Biochemist: The target is a carrier domain-containing protein from Streptosporangiales, possibly just one domain of it.

Target sequence: MTADAGRLERELADMIAGVSGGGISAEEVLAGEHPLSALGLTSLARIHLIDEIEDAYGVDIDLRGELPTFEHVGTLATALASLLEGDAA

Starting minibinder: SPPPTKEEILEAMRKAAKILPPEDAKIVMMLAPMYKIAEEKSEEEAEKIIKEALKGLSKDELELAKFYAKRLLPDDFILKIVEEVLASA

Modelled complex:
Amino acid sequence: MTADAGRLERELADMIAGVSGGGISAEEVLAGEHPLSALGLTSLARIHLIDEIEDAYGVDIDLRGELPTFEHVGTLATALASLLEGDAA
Amino acid sequence: SPPPTKEEILEAMRKAAKILPPEDAKIVMMLAPMYKIAEEKSEEEAEKIIKEALKGLSKDELELAKFYAKRLLPDDFILKIVEEVLASA
Repeated sequence: MTADAGRLERELADMIAGVSGGGISAEEVLAGEHPLSALGLTSLARIHLIDEIEDAYGVDIDLRGELPTFEHVGTLATALASLLEGDAA
Repeated sequence: SPPPTKEEILEAMRKAAKILPPEDAKIVMMLAPMYKIAEEKSEEEAEKIIKEALKGLSKDELELAKFYAKRLLPDDFILKIVEEVLASA
């Protein structure tokens, strides 16, 4: 559980850095000191991130319930891990 | 389960808009009347009206419209028009 969430955090941090075009580093994301919007993650980058996550992990993200989790990689990783466990079951 | 009704689709869009960032919410609330127009008019007339409304959007706003139309609307009619306007932008 904890190891899986840690792996997901690193993968998500790399994706976030990528969709930001280098404006946000993976290290800044993993530090977790600021919400991603405060680091400069735009709405456009966020929708690209959502698309990338859905494609990479084969999940459907519910826009109504899961958008608040996108402000911190830790909460996002926990939400993603839950979706993957639901799919695996 | 039965497919969602028109009213359920419109309600889902309204609920999503309540929790979305302002620029995303604006786009979702613009899509709702386009969906109604698509139901009320012929495809030719609806396409003309929807294209004119979409031409007023920036490229970033069109990308948001593409994202939300794909996820919130039941068919590809509006999505394909957004894609056409994007291709010519």

What site does the binder cover?

Structural biologist: A helical stretch of the target carrying S43, hydrophobic L44, I47 and I50, and acidic D51 and E54, followed by a loop with L63 and R64. The binder's helix 4 lies across it, while helix 2 meets S43 and helix 1 reaches R64. All structures and binding changes here are computed predictions, not experimental observations.

Biochemist: Each variant is built on and compared with the best design so far, the template. What do the binder mutations P21Q and F67Y do together?

Structural biologist: The variant ranks lower. In the template, loop residue P21 grazes target S43 and R46, while F67 on helix 4 rests against target I47, I50, D51 and L63. The variant cannot be placed reliably. A hydroxyl may suit that largely greasy patch poorly, but either mutation could be responsible.

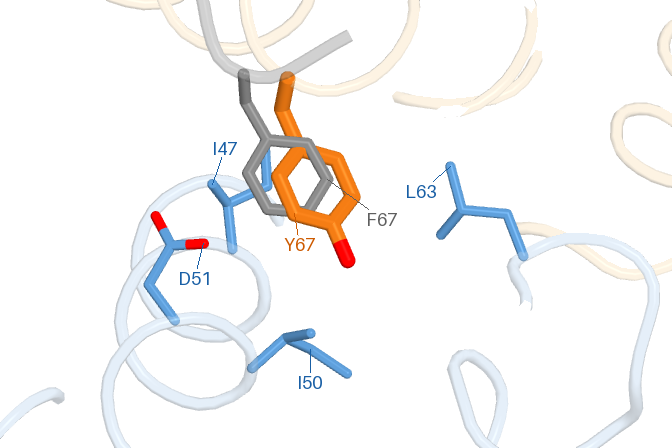
F67Y, with the old side chain gray, the new one orange, and target I47, I50, D51 and L63 blue. Throughout, dashed lines are the polar contacts of just the one model drawn; only those that persist from model to model count as bonds in the text.

Biochemist: And D60S with F67M?

Structural biologist: Predicted affinity falls. D60, also on helix 4, only brushes target L44, and the variant's binding mode is uncertain. Flexible methionine may replace a flat ring badly, though the pair doesn't isolate that.

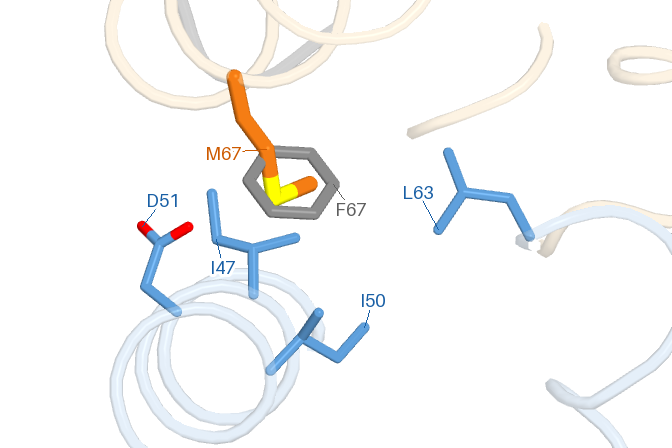
F67M laid onto the template's pose, beside target I47, I50, D51 and L63.

Biochemist: What about F67W alone?

Structural biologist: It is predicted to strengthen binding. Tryptophan keeps phenylalanine's contacts with target I47, I50, D51 and L63 and adds a hydrogen bond to D51. A broad ring bearing an NH seems well matched to a hydrophobic patch with an acidic rim. This becomes the template.

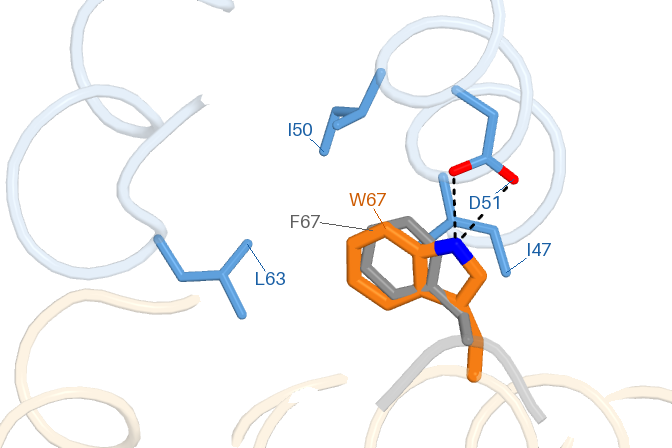
F67W among target I47, I50, D51 and L63.

Biochemist: How does A16V, in helix 1, fare?

Structural biologist: It ranks higher and is carried forward. Alanine hardly reaches target R64, whereas valine sits against it. The extra methyl groups probably fill a gap beside arginine's hydrocarbon stem.

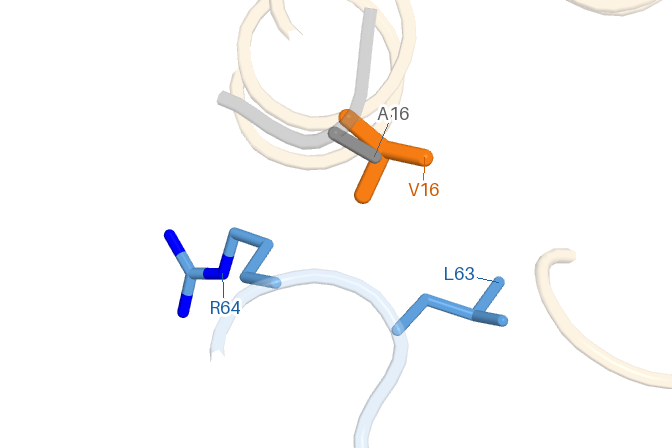
A16V beside target L63 and R64.

Biochemist: What happens with D24T, in helix 2?

Structural biologist: Predicted affinity falls sharply. Both residues hydrogen-bond to target S43, and threonine also leans on it. Elsewhere, binder I19 and L20 leave target L67, and binder R71 loses its hydrogen bond to the backbone of target I61. Removing a negative charge near target R46 may unsettle the whole fit.

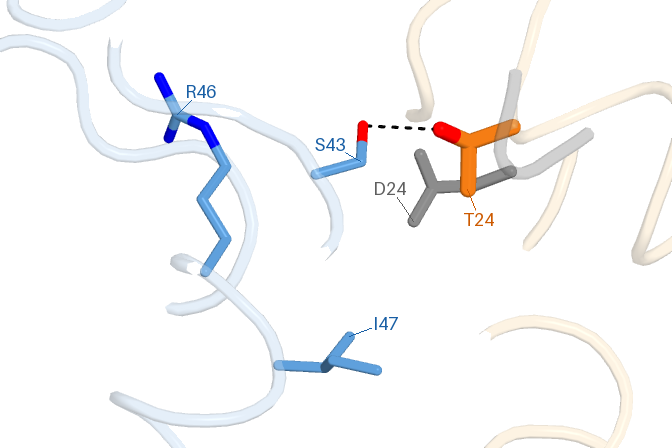
D24T with target S43, R46 and I47.

Biochemist: And A12G, in helix 1?

Structural biologist: The predicted effect is neutral, so the template stays. Neither residue touches the target consistently, and a new contact between binder I19 and target R64 brings no evident benefit.

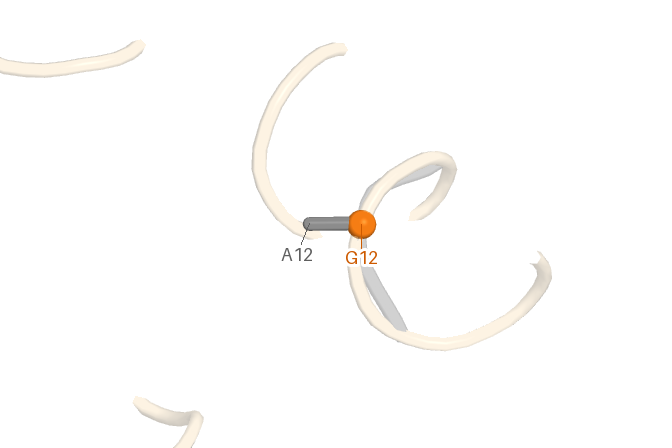
A12G, with no target residue near enough to draw.

Biochemist: What does V16R do?

Structural biologist: It is predicted to weaken binding. Arginine trades valine's contact with target R64 for one with L63, plus hydrogen bonds to the backbone of L63 and G65. Meanwhile binder I19 and L20 lose target L67. The new bonds apparently don't repay the lost packing.

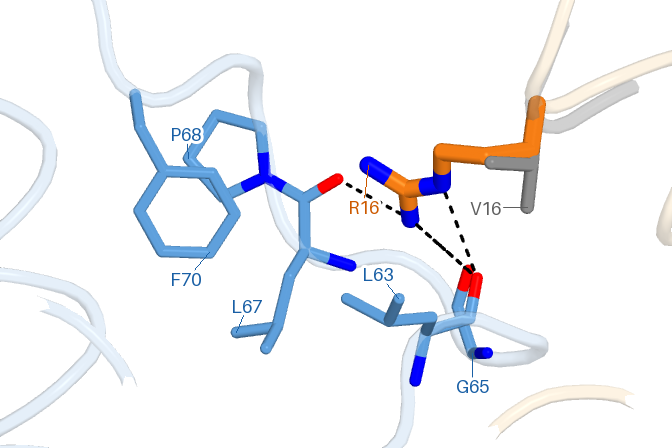
V16R, with the old binder laid onto the new pose, near target L63, G65, L67, P68 and F70.

Biochemist: How about W67N?

Structural biologist: That variant ranks far lower, with no dependable docking. Asparagine can donate a hydrogen bond, but is presumably too small and polar to cover target I47, I50 and L63 as tryptophan does.

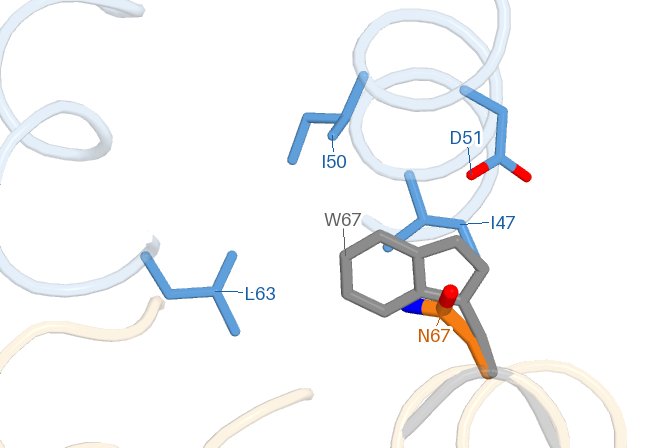
W67N laid onto the template's pose, facing target I47, I50, D51 and L63.

Biochemist: And R71E, in helix 4?

Structural biologist: The predicted effect is strongly negative. Arginine forms salt bridges with target D51 and E54 and a hydrogen bond to the I61 backbone. Glutamate would face those acids with a like charge, which likely explains why the variant finds no convincing placement.

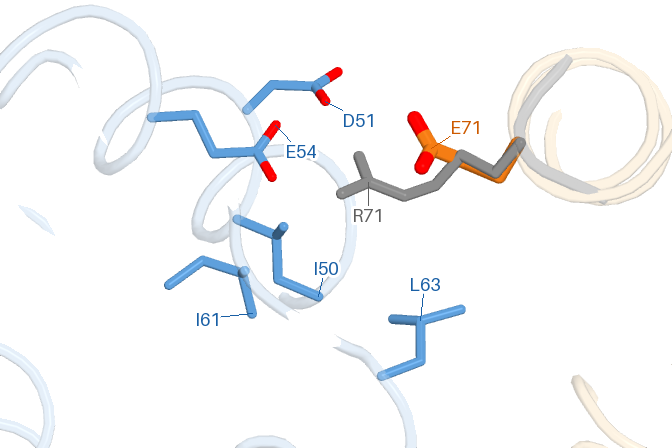
R71E laid onto the template's pose, near target I50, D51, E54, I61 and L63.

Biochemist: What comes of P21A with E23P?

Structural biologist: Predicted affinity falls steeply. Before and after, position 21 only skims target R46, and position 23 target S43, so local contacts don't explain it. Binder I19 shifts from target L67 to R64, and binder R71 loses its bond to target I61. Moving a proline may reshape the entry to helix 2.

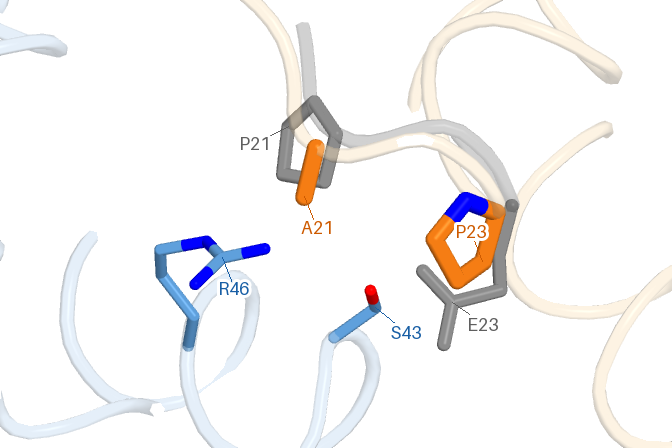
P21A and E23P beside target S43 and R46.

Biochemist: Then E63A with L64F, both in helix 4?

Structural biologist: The pair ranks much lower. Binder E63 is only marginally in touch with target L44 and I47, but binder L64 nestles among S43, L44 and I47. The variant has no trustworthy pose. Phenylalanine may crowd that spot, although E63A could contribute.

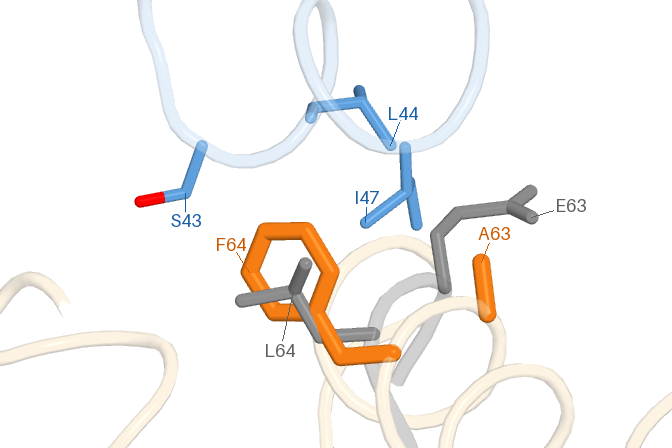
E63A and L64F with target S43, L44 and I47.

Biochemist: What about K15L, in helix 1?

Structural biologist: Predicted affinity is essentially unchanged, and the mutation isn't kept. Lysine puts a positive charge near target R64, while leucine lies against that residue. The swap looks helpful, and the contacts don't reveal why nothing is gained.

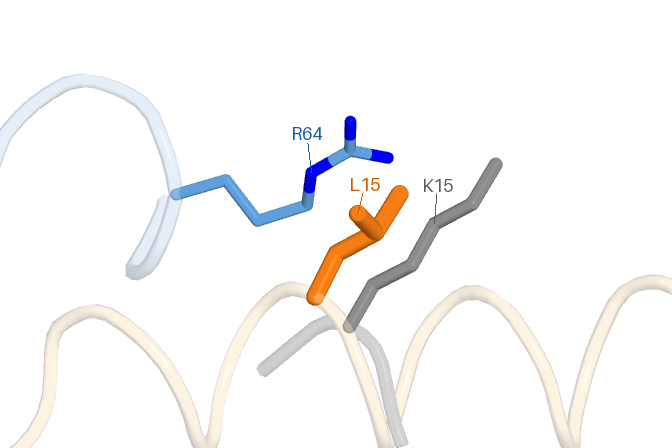
K15L next to target R64.

Biochemist: And V16I with R71H?

Structural biologist: Together they are predicted to weaken binding greatly. Isoleucine meets target R64 as valine does. Histidine, shorter than arginine and mostly uncharged, scarcely reaches target D51, E54 and L63, giving up the salt bridges and the I61 bond. That is the likelier cause, though it isn't isolated.

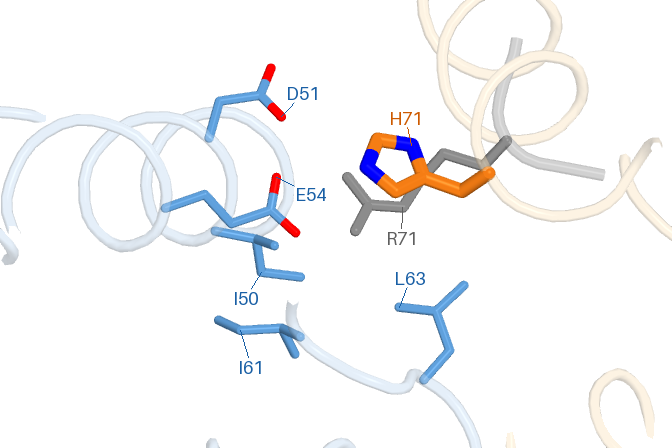
R71H near target I50, D51, E54, I61 and L63.

Biochemist: How does L64K do?

Structural biologist: It ranks far lower, and its position on the target is unresolved. Taking leucine's place against target S43, L44 and I47 would probably bury a charge in mostly nonpolar surroundings.

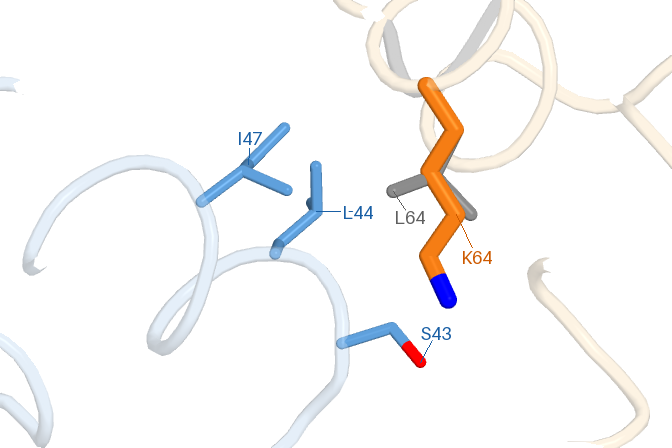
L64K laid onto the template's pose, beside target S43, L44 and I47.

Biochemist: And D60N?

Structural biologist: It ranks about level with the template, which stays. Either side chain rests on target L44, suggesting the charge matters little here. Binder I19 picks up target P68 without apparent gain.

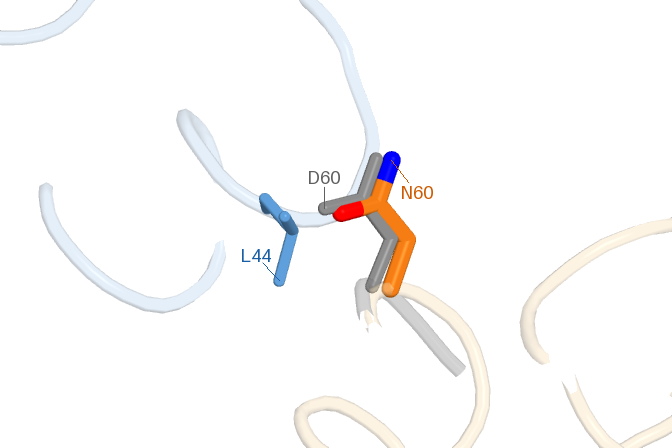
D60N next to target L44.

Biochemist: What does Y68R, in helix 4, do?

Structural biologist: Its predicted effect is heavily negative. Tyrosine covers target I47 and L63, whereas the variant yields no reliable complex. Those hydrophobic residues presumably prefer a ring to a flexible, charged chain.

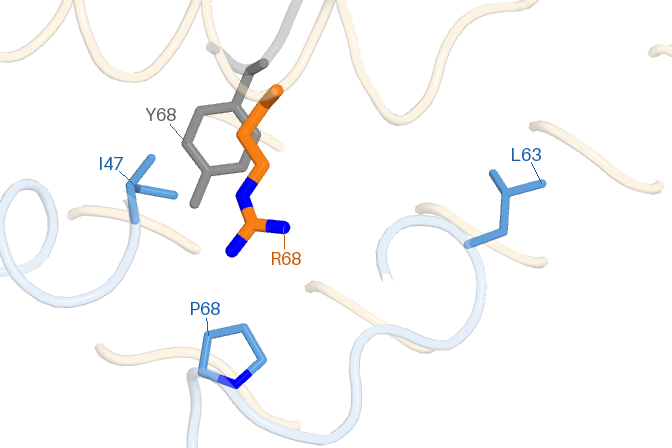
Y68R with target I47, L63 and P68.

Biochemist: And K15Q with I19R, both in helix 1?

Structural biologist: Predicted affinity rises, and both are kept. Glutamine removes the like charge near target R64 and makes no lasting contact. Arginine exchanges isoleucine's contact with target L67 for hydrogen bonds to the backbone of target L63, R64 and G65. Binder L20 also loses target L67, while binder L72 gains target L63 and hydrogen-bonds through its own backbone to R64. Arginine's donors suit exposed loop carbonyls, but neither mutation can be credited alone.

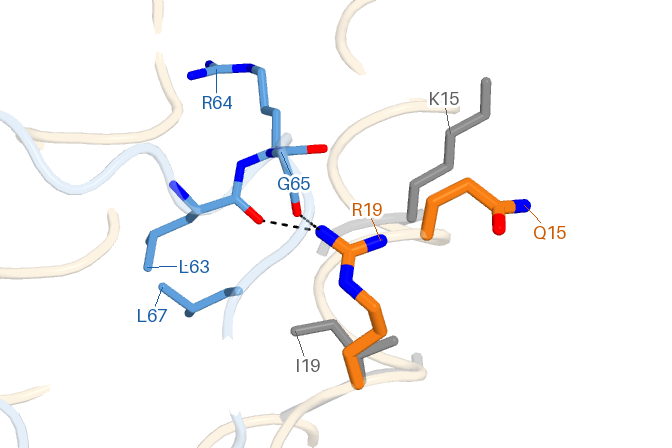
K15Q and I19R beside target L63, R64, G65 and L67.

Biochemist: Which design is best overall?

Structural biologist: The one carrying K15Q, A16V, I19R and F67W. It ranks far higher than the start, and its interface is predicted with confidence.

Final sequence: SPPPTKEEILEAMRQVAKRLPPEDAKIVMMLAPMYKIAEEKSEEEAEKIIKEALKGLSKDELELAKWYAKRLLPDDFILKIVEEVLASA

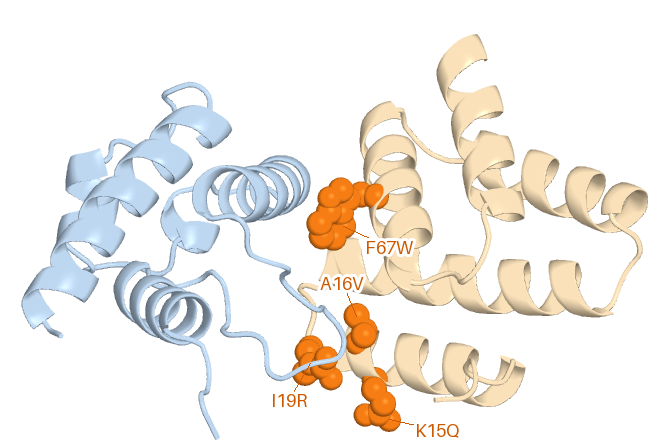
The final complex, with the target pale blue, the binder pale orange, and side chains that differ from the start as orange spheres.

Biochemist: So what does this target want from a binder?

Structural biologist: The predictions favor a hydrophobic face on helix 4: leucine at 64, tryptophan at 67 and tyrosine at 68, covering target L44, I47, I50 and L63, with the tryptophan also bonding to D51. Beside them, they favor arginine at 71 to pair with target D51 and E54. On the flanks, aspartate at 24 meets target S43 and R46, while a compact valine at 16 and an arginine at 19 engage the target's loop.

They disfavor positive charges at binder positions 64 and 68, a small polar residue at 67, an acid at 71, threonine at 24 and arginine at 16. Extra hydrogen bonds alone are no guarantee: arginine bonds to the same target loop from either 16 or 19, yet only the variant with it at 19 ranks higher.